Antibody Fv variants against a Bacillota N-acetyltransferase

The target was an N-acetyltransferase from Bacillota, possibly a single domain of it: MIIINMPLKREYIRELLDQKTYEGIAYRFVKQESMKMYFEASEESERAASVAKAVIKKSELGPALFFMVEYVR

The starting Fv, with heavy (HC) and light (LC) chains each numbered sequentially: VH: EVQLVQSGAEVKKPGSSVKVSCKASGGFFEGYLISWVRQAPGQGLEWMGGIIPIEGIIMYAQKFQGRVTITADESTSTAYMELSSLRSEDTAVYYCARLILDKDLPVIWGQGTLVTVSS VL: NFMLTQPHSVSESPGKTVTISCTRSSGDIDFQPVYWYQQRPGSAPTTVIYRNDKRPSGVPDRFSGSIDSSSNSASLTISGLKTEDEADYYCQSVDSTDFSLVFGGGTKLTVL

Here is the predicted structure of the unmutated complex.
Amino acid sequence: MIIINMPLKREYIRELLDQKTYEGIAYRFVKQESMKMYFEASEESERAASVAKAVIKKSELGPALFFMVEYVR
Amino acid sequence: EVQLVQSGAEVKKPGSSVKVSCKASGGFFEGYLISWVRQAPGQGLEWMGGIIPIEGIIMYAQKFQGRVTITADESTSTAYMELSSLRSEDTAVYYCARLILDKDLPVIWGQGTLVTVSS
Amino acid sequence: NFMLTQPHSVSESPGKTVTISCTRSSGDIDFQPVYWYQQRPGSAPTTVIYRNDKRPSGVPDRFSGSIDSSSNSASLTISGLKTEDEADYYCQSVDSTDFSLVFGGGTKLTVL
Repeated sequence: MIIINMPLKREYIRELLDQKTYEGIAYRFVKQESMKMYFEASEESERAASVAKAVIKKSELGPALFFMVEYVR
Repeated sequence: EVQLVQSGAEVKKPGSSVKVSCKASGGFFEGYLISWVRQAPGQGLEWMGGIIPIEGIIMYAQKFQGRVTITADESTSTAYMELSSLRSEDTAVYYCARLILDKDLPVIWGQGTLVTVSS
Repeated sequence: NFMLTQPHSVSESPGKTVTISCTRSSGDIDFQPVYWYQQRPGSAPTTVIYRNDKRPSGVPDRFSGSIDSSSNSASLTISGLKTEDEADYYCQSVDSTDFSLVFGGGTKLTVL
């Protein structure tokens, strides 16, 4: 499970990652609980978290956003 | 242009409560995190909690959970921190600080509010 | 969570350069931006560096910030030291799980 802690712009992050593939990893939005967004990845690994983090950082809004991406077994 | 203006110094007895205000000139905006930080005499900075007023999200440091209440009034652009069951070790300068969560802008600090707890 | 460790004090002569370290105990230093605050006696903190390496308007360019992933640390560097730079300096980062602010213990800079 990939968890993204996102205090703001959660809809933007969902559009960026949900049902998208980046560096061979497909992401699917599962649920949101407060600031936490939960995604499944086709590869369940620390790499999946790193790829998602990089995608967000390179996006239009990402450079200024506070967020965290972590992989949880 | 942007300033955080805090309420004045207070002298309190043990067991009482104090409520400190922090007004953001120019208003609250999306991405504002208003944090409360205290500094005991000769000591470092200690985070107590914070609020994201537009999102209605409130966070408390575990050490202060149950004694601190943080609120905001959007109509007056004012955040509040109330600390209850005061003890002498709560004597400190209490600061509010504004961090912006979605922009590359500096943190702005309030001027501080001295709270003295003595019998 | 994590801790940020700073030296308790540093000293250096006017005109020289000082570097204040801020070492993160766990998790990567570069996951969240680092902030640096100057606090003169009797005054509120003011921001001298935000988001690792950026200076607010009015902060001299002799103040600079950097990140070193290999030592898991941030640094504040002050070149051309002036007596007015004598203050306490704090680093700060954000815990990403709850967006709490984590402060270093502070460094007293003495300019001799």

All structures and binding outcomes here were computed predictions, with no experiment behind them.

1. Following LC F31L, the complex was predicted to be about as stable as with the starting design, which was kept. LC Phe31 had rested against target Lys53 and Met68, whereas leucine only grazed Lys53. The ring's packing therefore seemed to contribute little.

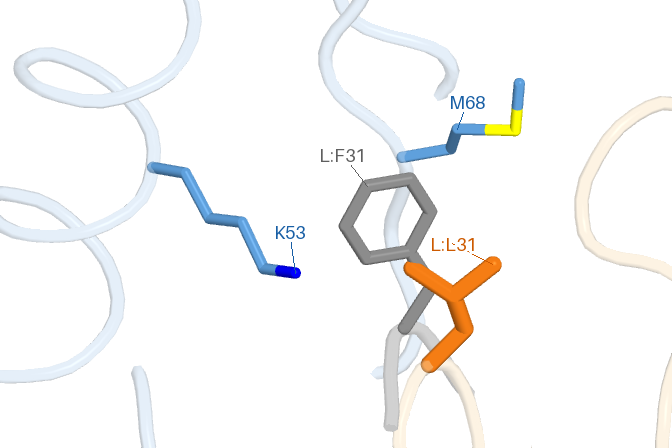
LC F31L, with the old side chain in gray, the new one in orange and target Lys53 and Met68 in blue. Each close-up shows one of several predicted models, with close polar atoms joined by dashes; a bond that most other predictions lack is treated as absent in the text.

2. In terms of predicted binding, HC L101Q made the binder inferior to the best design so far. In CDR-H3, HC Leu101 had nestled against target Pro7, Leu8 and Phe66 and shared a backbone hydrogen bond with Phe66. The variant could not be placed reliably, but a polar amide probably suited this nonpolar patch poorly.

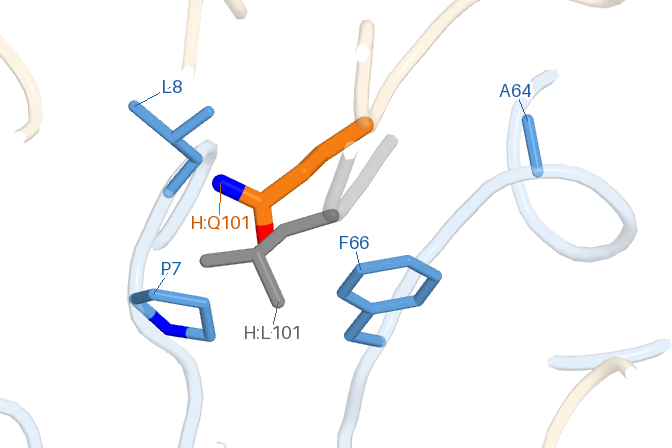
HC L101Q with target Pro7, Leu8, Ala64 and Phe66.

3. If tested, HC L101F would be expected to come out behind the best design so far. Phenylalanine preserved the hydrophobic character facing target Pro7, Leu8 and Phe66, yet gave no dependable model of the complex. Taken with glutamine, this suggested that leucine's size and shape mattered as well as its greasiness.

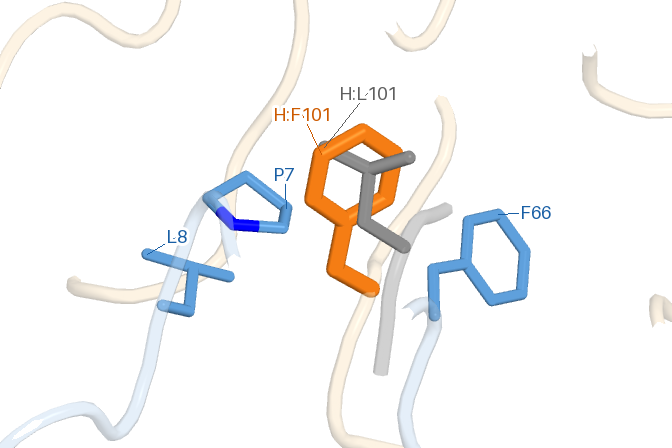
HC L101F with target Pro7, Leu8 and Phe66.

4. Were the binder to take on HC E55N, the predicted result would be essentially unchanged binding. In CDR-H2, HC Glu55 had touched target Leu8 and formed a salt bridge with Arg10. Asparagine instead hydrogen-bonded to the backbone of target Pro7, apparently an even trade. The change was not kept.

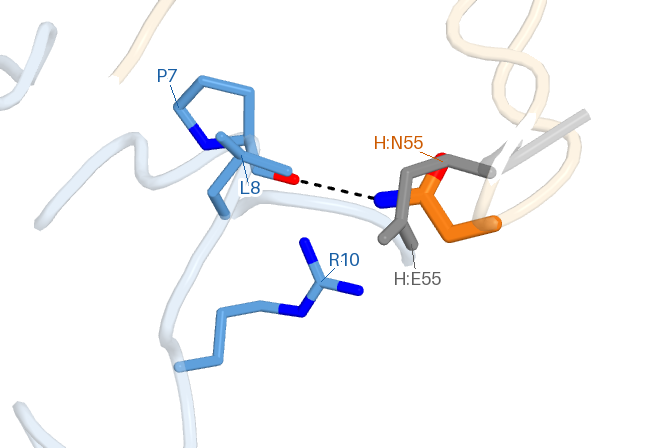
HC E55N beside target Pro7, Leu8 and Arg10.

5. As a result of LC R51M, predicted affinity decreased. In CDR-L2, LC Arg51 had lain against target Ala64 and Phe66 and hydrogen-bonded to the Ala64 backbone. Methionine's side chain cannot donate such a bond, which may explain the loss, although the variant's own contacts remained uncertain.

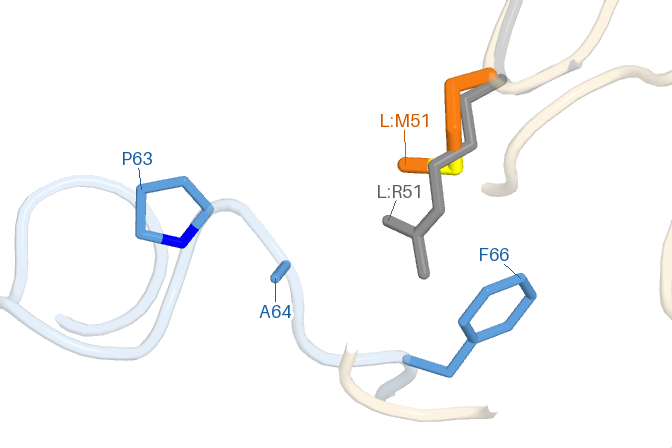
LC R51M laid onto the earlier design's pose, with target Pro63, Ala64 and Phe66.

6. For binding to the target, HC E55F was predicted to be strongly detrimental. It removed the charge that had paired with target Arg10, and no trustworthy arrangement emerged. Unlike asparagine, the bulky ring could offer no substitute hydrogen bond, and it may also have crowded the target loop.

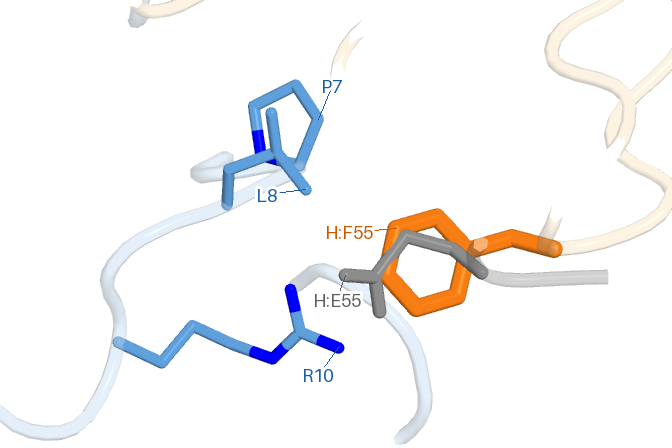
HC E55F beside target Pro7, Leu8 and Arg10.

7. Following HC E55I, the modelled complex was less stable. Isoleucine could not reproduce glutamate's salt bridge to target Arg10, and its placement was unresolved. Since both hydrophobic replacements lost ground while asparagine held level, this position appeared to need polarity more than charge itself.

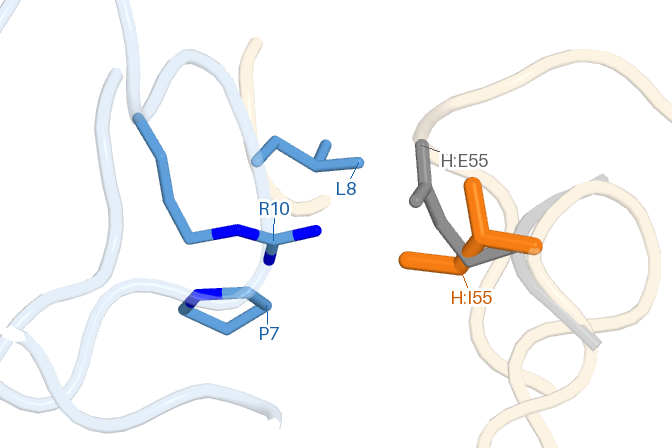
HC E55I beside target Pro7, Leu8 and Arg10.

8. In terms of computed binding, LC V34I left the binder on par with the best design so far, and valine stayed. Neither side chain made a lasting target contact from this CDR-L1 position, so the extra carbon presumably had little to act on.

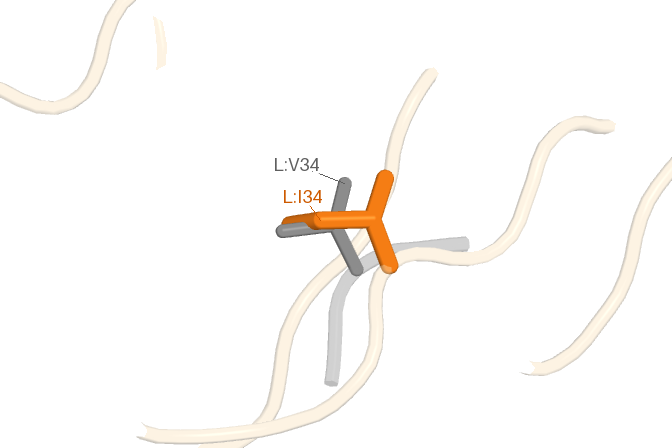
LC V34I, with no target residue near enough to draw.

9. If tested, HC G31L would be expected to trail the best design so far. In CDR-H1, HC Gly31 had only brushed target Leu8. The leucine variant had no reliable placement, so one could only infer that there was too little room for a large side chain.

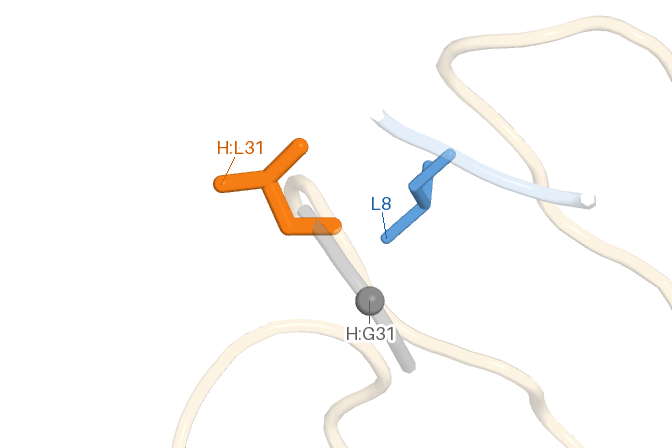
HC G31L with target Leu8.

10. Were the binder to take on LC F99N, the predicted result would be a large loss of binding. In CDR-L3, LC Phe99 had packed against target Asn5, Pro7, Met35 and Phe66, linking stretches far apart in sequence. The new contacts could not be established, but a small polar amide was unlikely to fill that mostly hydrophobic space.

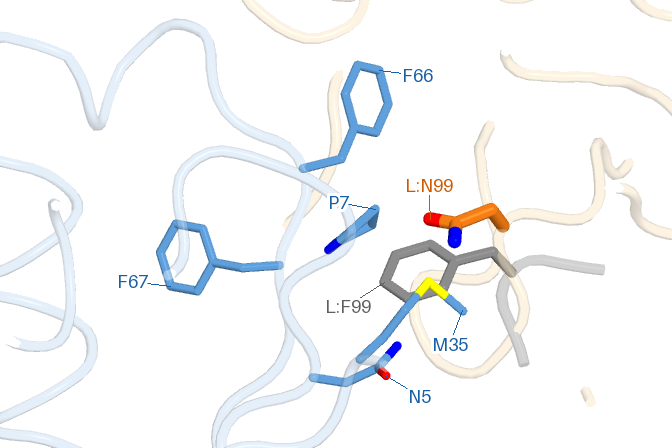
LC F99N among target Asn5, Pro7, Met35, Phe66 and Phe67.

11. With HC I100Y, predicted affinity held, and the change was set aside. Isoleucine and tyrosine each only skimmed target Phe66. Although its neighbors HC Leu99 and HC Leu101 both packed against that ring, this position seemed peripheral enough to tolerate a larger residue.

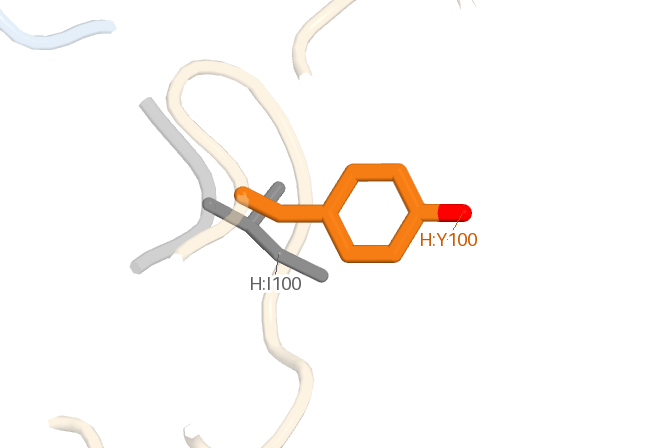
HC I100Y, with no target residue near enough to draw.

12. For binding to the target, LC T97N was predicted to be neutral, so threonine stayed. LC Thr97 had lightly touched target Asn5 and Lys36, while asparagine made a backbone hydrogen bond with Asn5. An added hydrogen bond need not help, since polar groups give up water to form it.

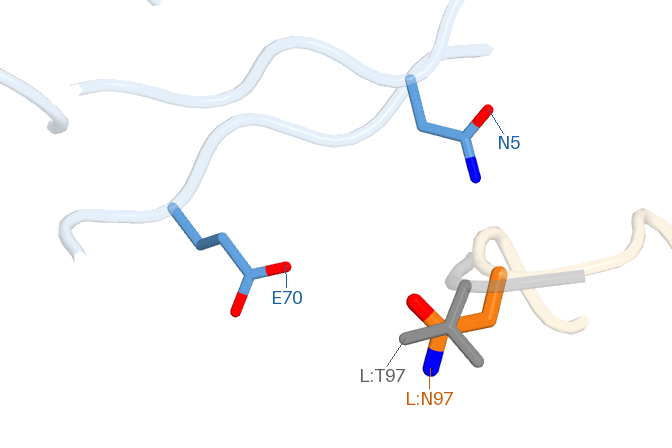
LC T97N with target Asn5 and Glu70.

13. Following LC S96P, the modelled complex was about equally stable, and serine was retained. LC Ser96 had contacted target Met68 and made a backbone hydrogen bond with Asn5. Proline kept the packing without the bond, suggesting that the bond was dispensable.

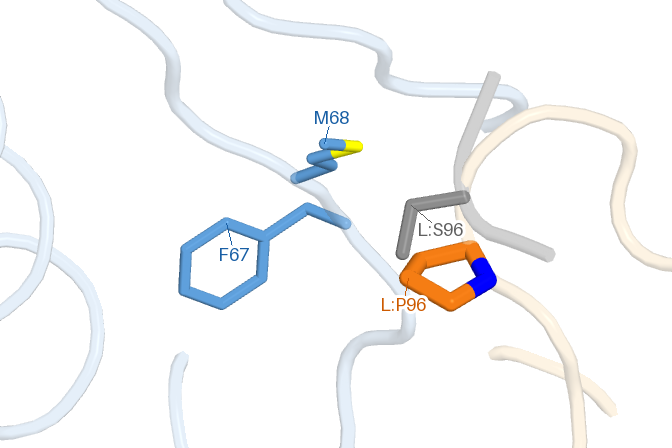
LC S96P with target Phe67 and Met68.

14. In terms of predicted binding, HC I57F made the binder superior to the best design so far, and it was carried forward. In CDR-H2, HC Ile57 had packed against target Met35 alone, whereas phenylalanine reached Ser34 as well. The broad ring probably covered this target loop more fully. Elsewhere, LC Thr97 gained a backbone hydrogen bond with target Lys36, which may have contributed.

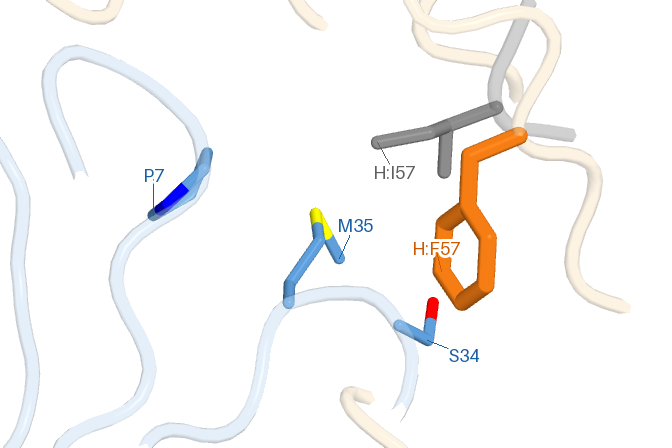
HC I57F with target Pro7, Ser34 and Met35.

15. If tested on this new background, LC F99R would be expected to fall far behind the best design so far. LC Phe99 had sat among target Asn5, Pro7, Met35, Phe66 and Met68. Arginine yielded no convincing complex, plausibly because burying a charge there was costly. As with asparagine, a polar side chain did not replace the ring.

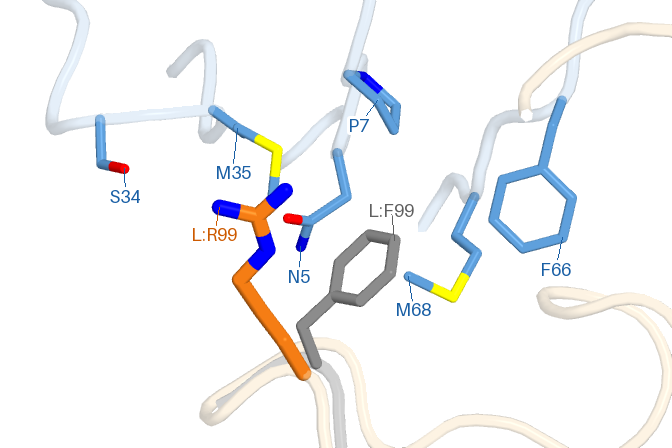
LC F99R laid onto the earlier design's pose, with target Asn5, Pro7, Ser34, Met35, Phe66 and Met68.

16. Were the binder to take on HC G31A, no real shift in binding would be expected. Alanine, like glycine, made only glancing contact with target Leu8, and it was not adopted. Set beside the leucine result, this suggested room for a methyl group but no reward for adding one.

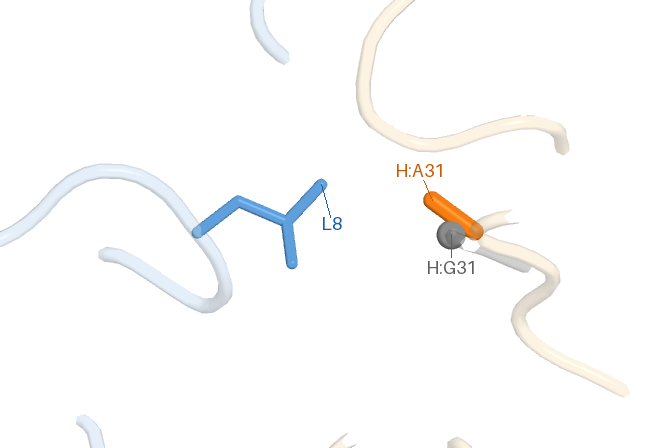
HC G31A with target Leu8.

17. As a result of LC S96G, predicted affinity increased, and the change joined HC I57F. By now, LC Ser96 had a hydrogen bond to target Glu70 besides its Asn5 and Met68 contacts. Glycine merely grazed Asn5 and Met68, so local contacts did not explain the gain. Elsewhere, HC Glu30 formed a salt bridge with target Lys9, and LC Phe31 left target Ala49 and gained packing against Lys53 and Lys57. Backbone hydrogen bonds from HC Lys103 to target Ala64 and from LC Asp30 to target Lys53 disappeared. Glycine's flexibility, which proline lacks, may have let the interface resettle.

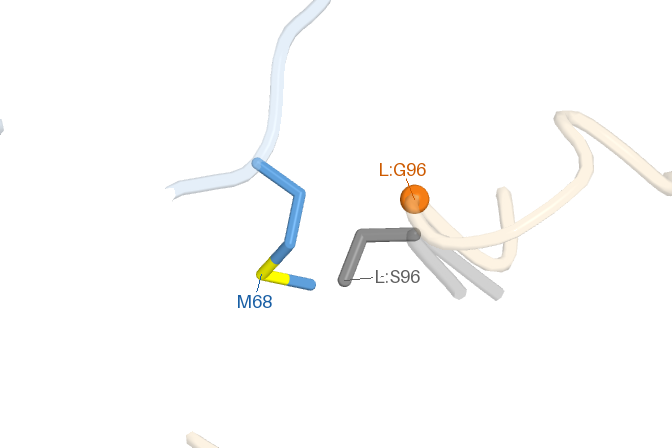
LC S96G with target Met68, the old binder laid onto the new pose.

18. For binding to the target, LC F31D was predicted to be beneficial, and it was kept. LC Phe31 had leaned on target Lys53, Lys57, Phe67 and Met68, and aspartate exchanged that packing for a salt bridge with Lys53. As leucine had earlier been neutral, these helical lysines appeared to favor an opposite charge over hydrophobic bulk. LC Arg51 also gained a hydrogen bond to the target Pro63 backbone, and LC Thr97 met target Met68, while HC Glu30 lost its salt bridge to target Lys9.

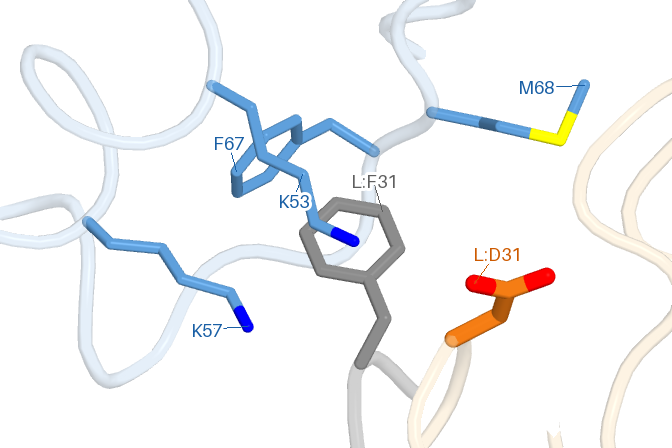
LC F31D with target Lys53, Lys57, Phe67 and Met68.

The best design overall combined HC I57F with LC F31D/S96G and was predicted to bind far better than the start, with moderate confidence in its modelled interface: VH: EVQLVQSGAEVKKPGSSVKVSCKASGGFFEGYLISWVRQAPGQGLEWMGGIIPIEGFIMYAQKFQGRVTITADESTSTAYMELSSLRSEDTAVYYCARLILDKDLPVIWGQGTLVTVSS VL: NFMLTQPHSVSESPGKTVTISCTRSSGDIDDQPVYWYQQRPGSAPTTVIYRNDKRPSGVPDRFSGSIDSSSNSASLTISGLKTEDEADYYCQSVDGTDFSLVFGGGTKLTVL

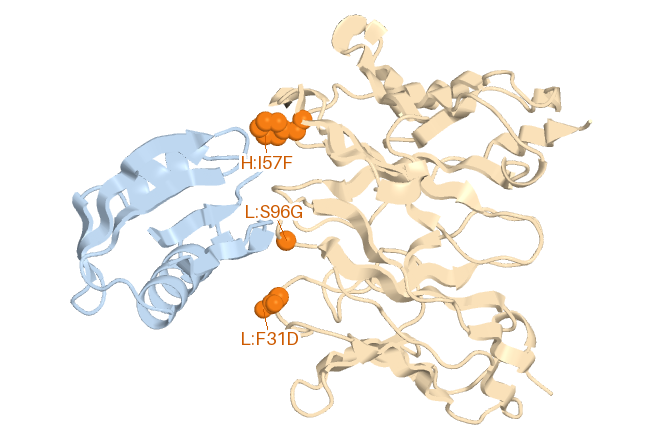
The whole final complex, with the target in pale blue, the binder in pale orange and the side chains that differ from the start as orange spheres.

The predictions favored a hydrophobic core around target Phe66, supplied by HC Leu99 and Leu101 and by LC Pro33, Tyr35, Val94 and Phe99. Of these, only HC Leu101 and LC Phe99 were varied, and the aliphatic side chain and the aromatic ring each outperformed their replacements. Another ring, HC Phe57, was preferred over the target's Ser34 and Met35 loop.

Around that core, the favored design met charges and backbone with polar partners. LC Asp31 paired with target Lys53, HC Glu55 with target Arg10 and HC Asp102 with target Lys9, while LC Gln32 and LC Arg51 hydrogen-bonded to the target backbone. Glycine was preferred at LC position 96, and glycine or alanine suited HC position 31. The predictions argued against polar or charged residues replacing HC Leu101 or LC Phe99, hydrophobic ones replacing HC Glu55 or LC Arg51, and bulkier choices such as leucine at HC position 31 or phenylalanine at HC position 101.